The target is a calcineurin-like phosphoesterase domain-containing protein, and the sequence used here may be just one domain of it. The binding site is built from helices and neighbouring loops, mixing charged side chains with hydrophobic ones. The binder is a nanobody of 117 residues.

Target sequence: MNSFQHFDINVVGRDFAVGDIHGHFARLLGVLDEIGFDKVIDRLFCTGNLIDRGPQSHLSVEWLDQPWFFSVQGSTEALAIEYVEGQRLDYQKYVANGASWFLELSDEKQLHFAKRFFRMPLALEVDTAEGLIGIVHACCPLPTWDLMSAVAREELPGLLQLRKSCLWSHMRLRSGDTSGIPDLRALIVGHTLVRQPEVLGNVFHIDTGGWQADGSGYFTILELATLYMHERK

Starting nanobody: QVQLVESGGGLVQPGGSLRLSCAASRSISDDDEVGWYRQAPGKERESVASHRAFGIIYYADSVKGRFTISRDNAKNTVYLQMNSLKPEDTAVYYCTTDDDEGLEESWGQGTQVTVSS

Modelled complex:
Amino acid sequence: MNSFQHFDINVVGRDFAVGDIHGHFARLLGVLDEIGFDKVIDRLFCTGNLIDRGPQSHLSVEWLDQPWFFSVQGSTEALAIEYVEGQRLDYQKYVANGASWFLELSDEKQLHFAKRFFRMPLALEVDTAEGLIGIVHACCPLPTWDLMSAVAREELPGLLQLRKSCLWSHMRLRSGDTSGIPDLRALIVGHTLVRQPEVLGNVFHIDTGGWQADGSGYFTILELATLYMHERK
Amino acid sequence: QVQLVESGGGLVQPGGSLRLSCAASRSISDDDEVGWYRQAPGKERESVASHRAFGIIYYADSVKGRFTISRDNAKNTVYLQMNSLKPEDTAVYYCTTDDDEGLEESWGQGTQVTVSS
Repeated sequence: MNSFQHFDINVVGRDFAVGDIHGHFARLLGVLDEIGFDKVIDRLFCTGNLIDRGPQSHLSVEWLDQPWFFSVQGSTEALAIEYVEGQRLDYQKYVANGASWFLELSDEKQLHFAKRFFRMPLALEVDTAEGLIGIVHACCPLPTWDLMSAVAREELPGLLQLRKSCLWSHMRLRSGDTSGIPDLRALIVGHTLVRQPEVLGNVFHIDTGGWQADGSGYFTILELATLYMHERK
Repeated sequence: QVQLVESGGGLVQPGGSLRLSCAASRSISDDDEVGWYRQAPGKERESVASHRAFGIIYYADSVKGRFTISRDNAKNTVYLQMNSLKPEDTAVYYCTTDDDEGLEESWGQGTQVTVSS
């Protein structure tokens, strides 16, 4: 498993980040059209959670195979992997969180999705003209990005503990911790639903609920080089 | 689902001390994040202290130097030692720990701390 990926600066186009998608790929395409996203030269980086809840979760692998779309592994991808690997899950919670689409698939199809999700990195970073951007699903639990990347590459111990925090932790947001990550220009995360983007130190929480079934949320699209946030619909 | 039971609250005079305990229904390990929050009447729940991953400990500025979070994994218990208590510390105190299944953060029932003459 390649837990960490580096992306060089995009010299031909723009780079953007988006929060949790949860199977709402058609809605996201509409937002990308509105901002003039160019699939030939631009890149889109997702904070994870491509699947569950939404009606188009089955399109997740097709998106991961696009040359303009990249994503860290989210908690829903991790659960799909754990399910296929026979790990113990709270089945009722898994169904309640929108995994019926996956559970109804044949064993062969479940394995196909799980194998692709397994290749998704735990963390990624992108060079920009204005500095280094980091992306994880939930939280960076370490005080610097250098330490985080060293653990993710297994140069230091603690990969399982890092994985748990990157996929599940709410602690930084809920504590109001503004300490930030000093060796990044910004860290971008999803996982925890926010009514509007929340910035604590240099940590940008951008899961504004574009996947909510009642339509109450929206996709936040953040341009990496400028940190400008395209909000709403 | 993890059950959390807070205890150790009570009425104490300003300057006094209390030790809160939080017993978890299942094993907790160094990998689990644990924390204490409080909620005063009419206010939002706020973080007090947390024992995060990799041994990182957070304290709110209002309690730093007076409160100490600790845990005893063999007893599945998290503690909050509260010293030099002030009337402003009056609140219901809650503990939380991550669930190994990772779907939702677990919360306890709370214990009342009242700091009053």

Residues are numbered sequentially along each chain, not by an antibody scheme. All structures and binding effects here are predicted, and none is an experimental finding. Each trial mutates the working design, meaning the best nanobody so far, and is compared with it.

## Trial 1: D32E and L103W

In CDR1, Asp32 forms a salt bridge with the target's Lys164, while Leu103 in CDR3 rests against the target's Lys93. In this binder, D32E with L103W is predicted to boost binding, and both enter the working design.

Trp103 spreads across the target's Leu79, Lys93, Tyr94 and Trp168, and the binder's Glu104 gains a salt bridge to Lys93. Glu32 only grazes Lys164. The large indole ring probably helps by covering hydrophobic surface that leucine cannot reach, although it is not tested alone.

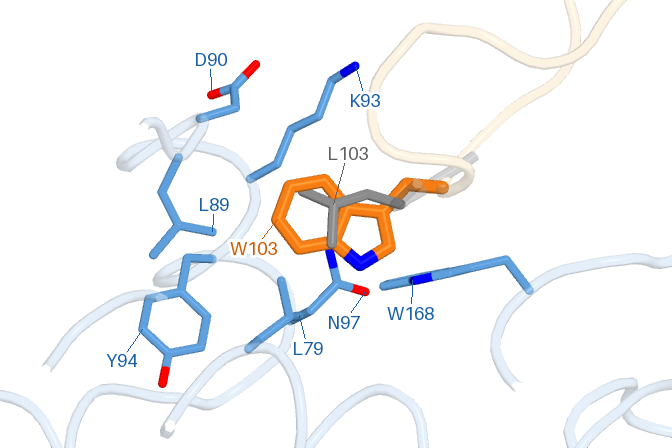
L103W beside the target's Leu79, Lys93, Tyr94 and Trp168, with the old side chain gray, the new one orange and target residues blue. Here and below, any dashes link polar atoms that lie close in one sampled model; the description keeps to bonds found in a majority of the models.

## Trial 2: D31Y and E105D

Asp31 in CDR1 lies against the target's Gln161, and Glu105 in CDR3 packs and pairs with the target's Arg174. Following D31Y and E105D, this binder is expected to bind about as strongly as before. Neither is kept.

Tyr31 still meets Gln161. Asp105 retains the salt bridge and adds a hydrogen bond to the target's His170, but the binder's Asp98 loses its own bridge to Arg174. The gain and loss may cancel.

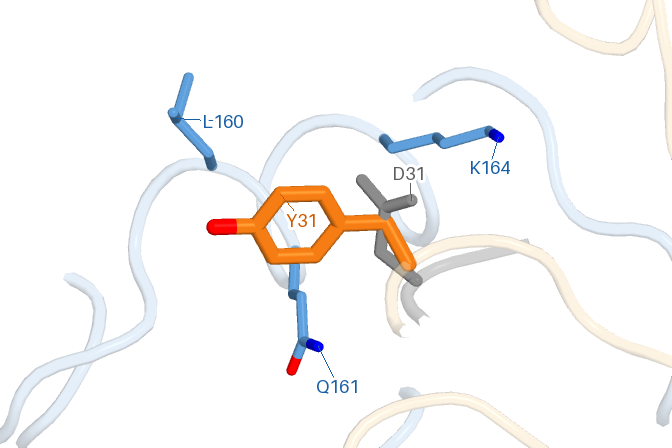
D31Y near the target's Leu160, Gln161 and Lys164.

## Trial 3: V34Y, E101V and E105N

Val34 in CDR1 grazes the target's Met171. In CDR3, Glu101 sits loosely by the target's Leu89, Asp90 and Trp168, and Glu105 pairs with its Arg174. Summary for V34Y, E101V and E105N: a predicted setback, so all are dropped.

Tyr34 and Val101 make only slight contact. Asn105 hydrogen-bonds to Arg174 but has no charge, and the bridge from the binder's Asp98 also goes. Leaving that arginine without acidic partners is a plausible cost.

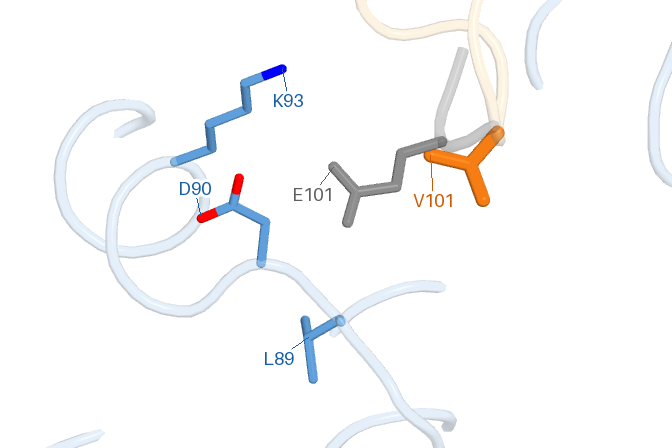
E101V near the target's Leu89, Asp90 and Lys93.

## Trial 4: F54Y and Y58F

Both positions are in CDR2. Phe54 nestles among the target's Pro141, Leu142, Gly158, Gln161 and Leu162, while Tyr58 lies on its Ser175 and Asp177. The predicted effect of F54Y with Y58F on binding is strongly negative, and the pair is discarded.

No reliable bound arrangement emerges, so there are no new contacts to read. A hydroxyl at 54 may be hard to bury in that largely nonpolar pocket, but removing the one at 58 could also matter.

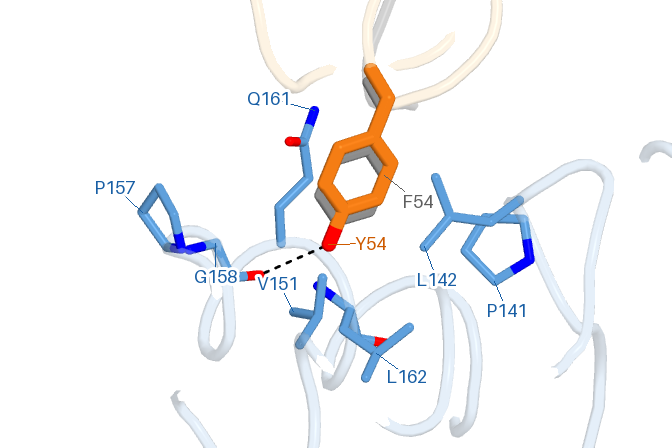
F54Y among the target's Pro141, Leu142, Gly158, Gln161 and Leu162.

## Trial 5: F54Y and D98E

Phe54 occupies the same pocket, and Asp98 in CDR3 forms a salt bridge with the target's Arg174. Grafting F54Y and D98E onto the working design greatly loosens its predicted grip, and neither stays.

Again the nanobody cannot be placed with confidence. Tyr54 is common to this trial and the previous one, which makes it the likelier cause, though a longer acid at 98 is not cleared.

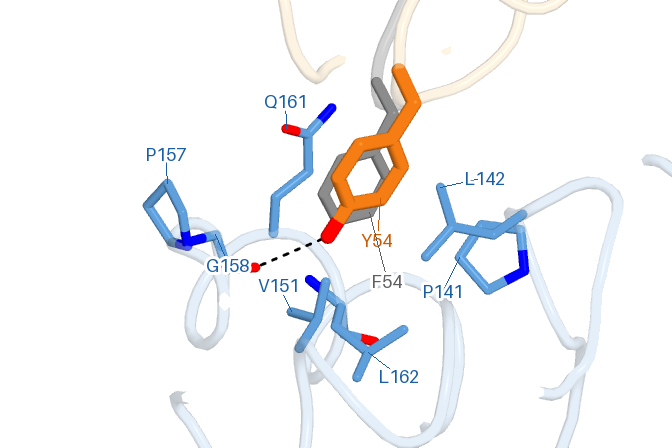
F54Y with the target's Pro141, Leu142, Val151 and Leu162 around it.

## Trial 6: S50V, I56T and E101R

In CDR2, Ser50 just reaches the target's Met171, and Ile56 brushes its Pro141 and Pro143. Glu101 has only glancing contacts, including the target's Asp90 and Trp168. Following S50V, I56T and E101R, predicted binding is enhanced, and all three are carried forward.

Arg101 forms a salt bridge with the target's Glu82 and packs against Trp168. Thr56 hydrogen-bonds to the backbone of Pro141, while Val50 remains in light contact. Elsewhere, the binder's Arg52 loses a hydrogen bond to the target's Ser175, and framework Ser47 gains one. A positive charge near target acids and a new polar anchor could both contribute.

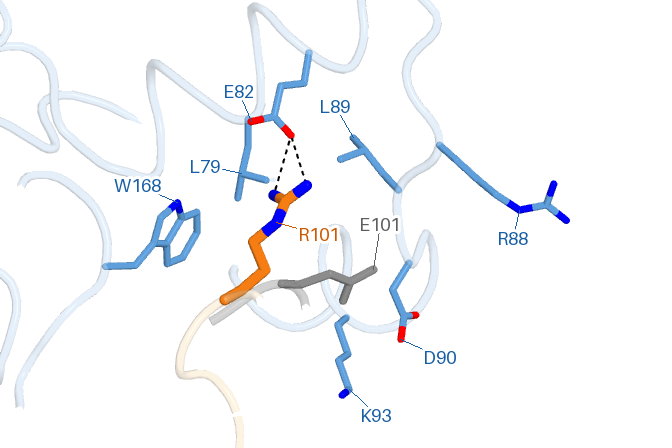
E101R near the target's Glu82, Arg88, Asp90 and Trp168.

## Trial 7: R52S and D98G

Arg52 in CDR2 pairs with the target's Asp177, despite lying near its like-charged Arg172. Asp98 pairs with the target's Arg174. In this binder, R52S with D98G is predicted to reduce binding sharply, and both are rejected.

The modelled complex is too uncertain to interpret. Each mutation removes a salt-bridge partner, and glycine may also make CDR3 floppier, but their shares cannot be separated.

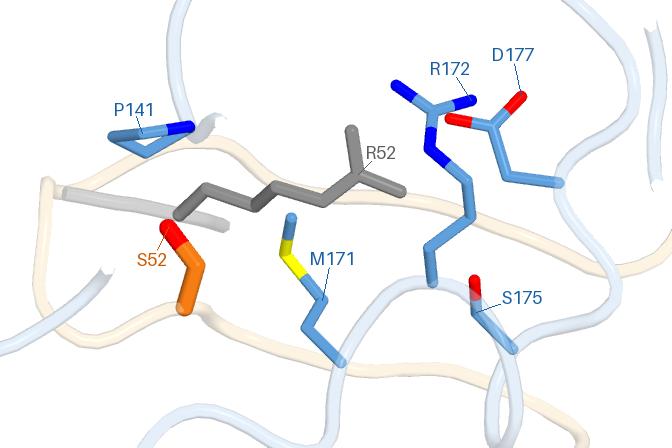
R52S near the target's Met171, Arg172, Ser175 and Asp177.

## Trial 8: V34L, Y58H and E105D

Val34 is at the edge of the target's Met171, Tyr58 covers its Ser175 and Asp177, and Glu105 pairs with its Arg174. Following V34L, Y58H and E105D, this binder is expected to bind more weakly. The working design stands.

Leu34 adds no real contact, and Asp105 keeps the salt bridge. His58 touches Asp177 alone, and the binder's Ser47 loses its hydrogen bond to Ser175. These small shifts do not identify a cause.

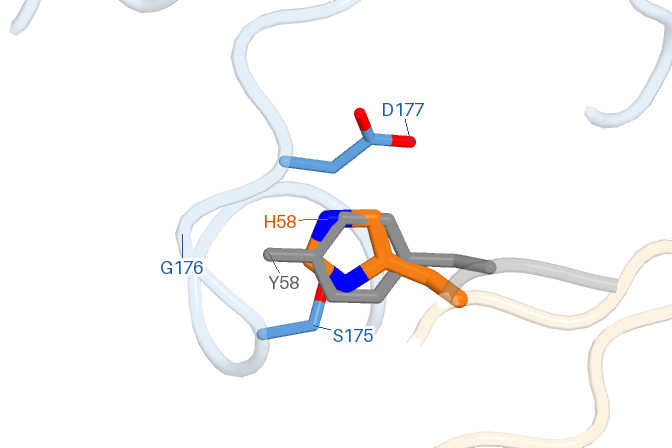
Y58H beside the target's Ser175, Gly176 and Asp177.

## Trial 9: E32N and Y58H

Glu32 has no steady contact with the target, and Tyr58 lies over the target's Ser175 and Asp177. Summary for E32N and Y58H: a predicted improvement, and both join the working design.

Asn32 only skims the target's Lys164, but neighbouring Asp31 trades its salt bridge with that lysine for a backbone hydrogen bond. His58 again touches just Asp177, while the binder's Val50 and Arg52 settle against the target's Ser175 and Met171, respectively. The gain may come from this resettling. Since His58 also appears in trial 8, its value cannot be judged apart from its companions.

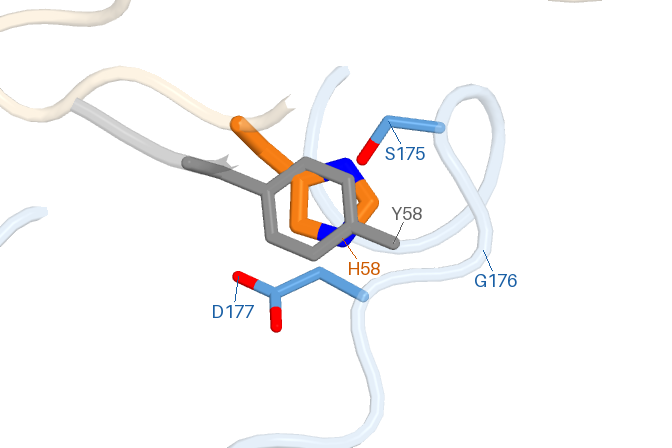
Y58H next to the target's Ser175, Gly176 and Asp177.

## Trial 10: N32D and E33A

Asn32 lightly touches the target's Lys164. Glu33, also in CDR1, hydrogen-bonds to the target's Ser169 and lies against its Met171. The computed effect of N32D with E33A on binding is strongly negative, so neither is retained.

Asp32 gains a salt bridge to Lys164, but Ala33 cannot bond to Ser169. The nanobody shifts, and its Asp30 and Asp31 lose their backbone hydrogen bonds to the target. Glu33 may help hold the loop in register, a role the new bridge apparently does not replace.

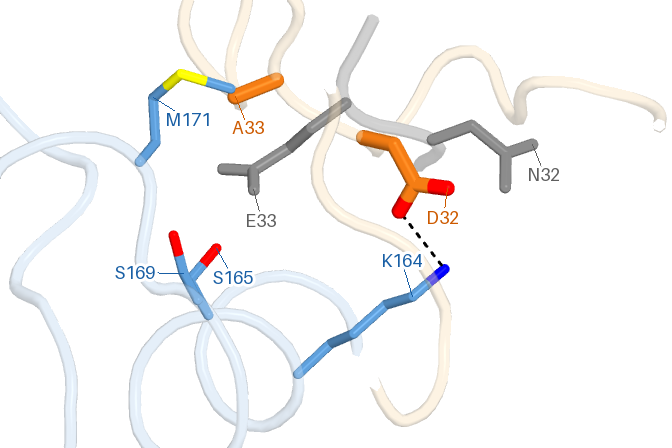
E33A and N32D near the target's Lys164, Ser169 and Met171.

## Trial 11: F54P and D100R

Phe54 fills the pocket by the target's Leu142 and Leu162, whereas Asp100 in CDR3 hardly reaches the target's Lys164. Grafting F54P and D100R onto the working design is predicted to loosen its grip severely. Both are left out.

No dependable binding geometry results. Proline would remove the aromatic ring and constrain CDR2, and arginine would bring a positive charge toward Lys164. Either could be responsible.

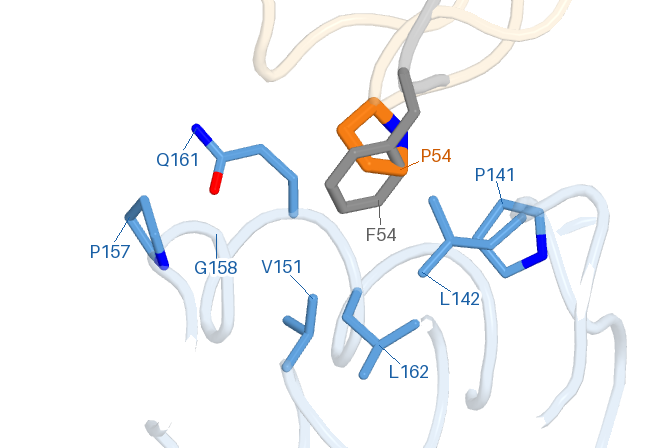
F54P among the target's Pro141, Leu142, Gln161 and Leu162.

## Trial 12: D99E and R101D

Asp99 in CDR3 makes a backbone hydrogen bond with the target's Lys164. Arg101 pairs with the target's Glu82, bonds to the backbone of its Arg88, and both packs and hydrogen-bonds with its Trp168. Following D99E and R101D, predicted binding is reduced, and the working design is unchanged.

Glu99 preserves the backbone bond, but Asp101 merely brushes the target's Lys93 and Trp168. Position 101 is the likelier cause, since a short acid can neither pair with Glu82 nor match arginine's reach.

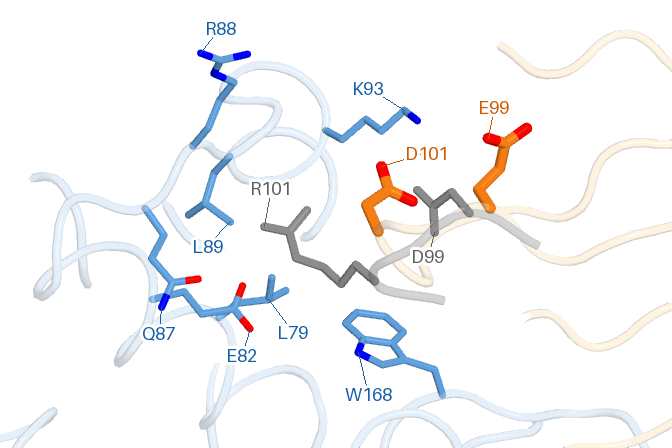
R101D and D99E, with the target's Glu82, Arg88, Lys93 and Trp168.

## Trial 13: D31Y, E33S and D100Q

Asp31 has a backbone hydrogen bond with the target's Lys164, which Asp100 only grazes. Glu33 engages the target's Ser169 and Met171. In this binder, D31Y, E33S and D100Q together are predicted to weaken binding greatly, and none is adopted.

The nanobody finds no convincing placement. Tyr31 is tolerated in the earlier design of trial 2, so suspicion falls more on shortening Glu33, as in trial 10. Removing three acids near a lysine-bearing surface could also hurt.

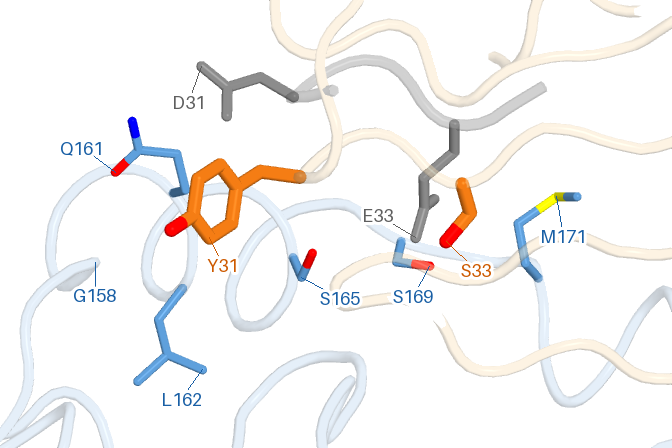
D31Y and E33S, with the target's Gln161, Ser165, Ser169 and Met171.

## Trial 14: D31N and D99W

Asp31 and Asp99 each make a backbone hydrogen bond with the target's Lys164. Following D31N and D99W, this binder is expected to bind more weakly, so both are set aside.

Asn31 keeps its bond, but Trp99 scarcely touches Lys164. The binder's Arg101 loses its backbone bond to the target's Trp168, and Glu104 loses its hold on the target's Lys93. A bulky ring at 99 probably disturbs the rest of CDR3.

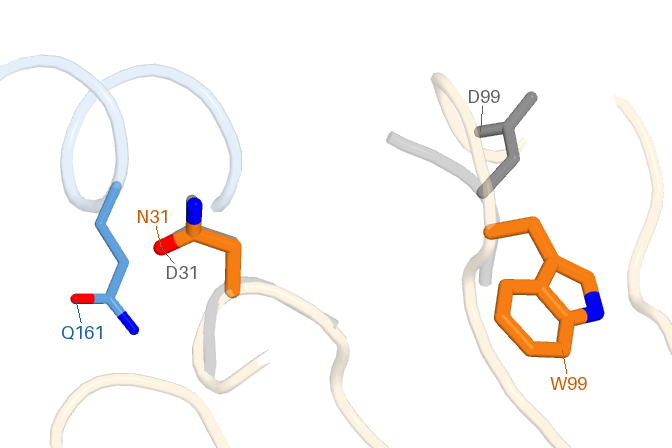
D31N and D99W, with the target's Gln161.

## Trial 15: F54Y and D98A

Phe54 sits in its usual pocket, and Asp98 now pairs with the target's Lys164. Summary for F54Y and D98A: a large predicted setback, and neither is kept.

There is no trustworthy complex to inspect. Tyr54 has now fared badly with three different partners, suggesting that the pocket disfavors its hydroxyl. Every change to Asp98 has also accompanied a large drop, so both remain suspect.

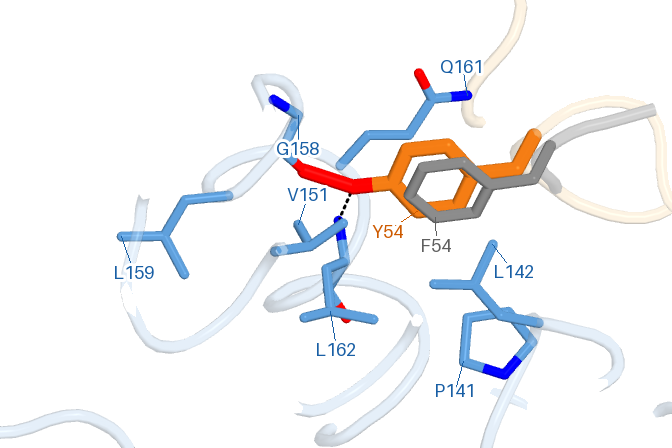
F54Y among the target's Pro141, Leu142, Gly158, Leu159 and Leu162.

## Trial 16: E33D, H58Y and R101M

Glu33 contacts the target's Ser169 and Met171, His58 rests on its Asp177, and Arg101 links its Glu82, Arg88 and Trp168. The predicted effect of E33D, H58Y and R101M on binding is strongly negative, and all are dropped.

Asp33 keeps the same partners, and Tyr58 regains the target's Ser175. Met101 retains only the backbone bond to Trp168, while the binder's Trp103 and Glu104 lose some packing. Losing arginine's charge and hydrogen bonds is the clearest explanation, though the other mutations may add to the drop.

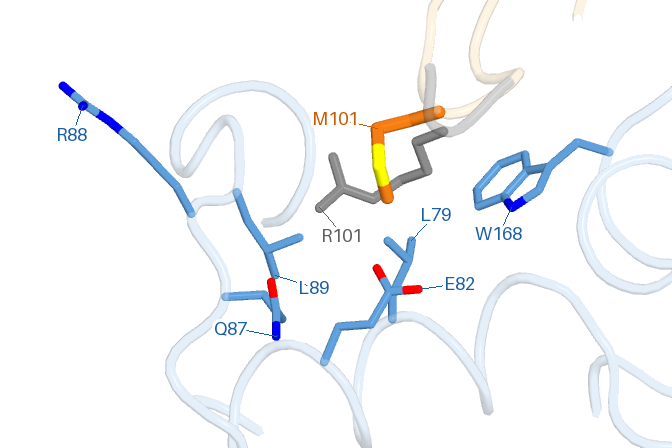
R101M near the target's Glu82, Arg88 and Trp168.

## The resulting design

The best design overall comes from trial 9 and carries D32N, S50V, I56T, Y58H, E101R and L103W relative to the start. It is predicted to bind far better than the starting nanobody, with moderate confidence in the modelled interface.

Final nanobody: QVQLVESGGGLVQPGGSLRLSCAASRSISDDNEVGWYRQAPGKERESVAVHRAFGTIHYADSVKGRFTISRDNAKNTVYLQMNSLKPEDTAVYYCTTDDDRGWEESWGQGTQVTVSS

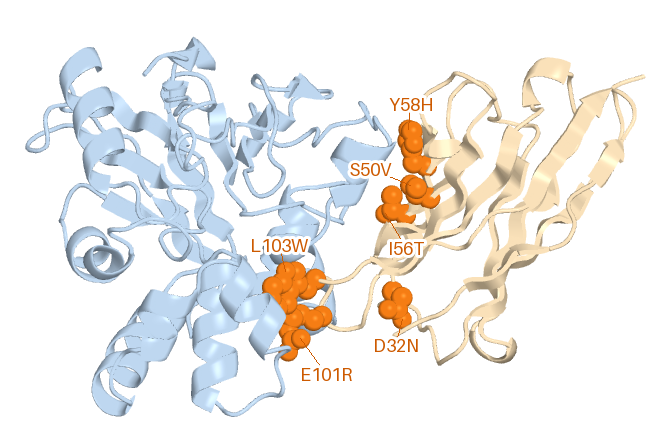
The whole final complex, with the target pale blue, the binder pale orange and side chains that differ from the start as orange spheres.

## What this target wants from a binder

In CDR3, the predictions favor arginine at 101, reaching the target's Glu82 and Trp168, and a large aromatic at 103, covering its Leu79, Lys93 and Tyr94. Acids at binder positions 98, 104 and 105 complement the target's Lys164, Lys93 and Arg174, respectively.

In CDR2, they favor phenylalanine at 54 for the pocket around the target's Leu142 and Leu162, arginine at 52 opposite its Asp177, and a small hydrogen-bonding side chain at 56 by its Pro141. In CDR1, they favor glutamate at 33, against the target's Ser169 and Met171.

The predictions argue against tyrosine or proline at 54, shortening 33, replacing Arg52, Asp98 or Arg101, and adding bulk at 34 or 99. Because every trial combines mutations, these preferences are inferred from patterns across trials, and none rests on a single mutation tested alone.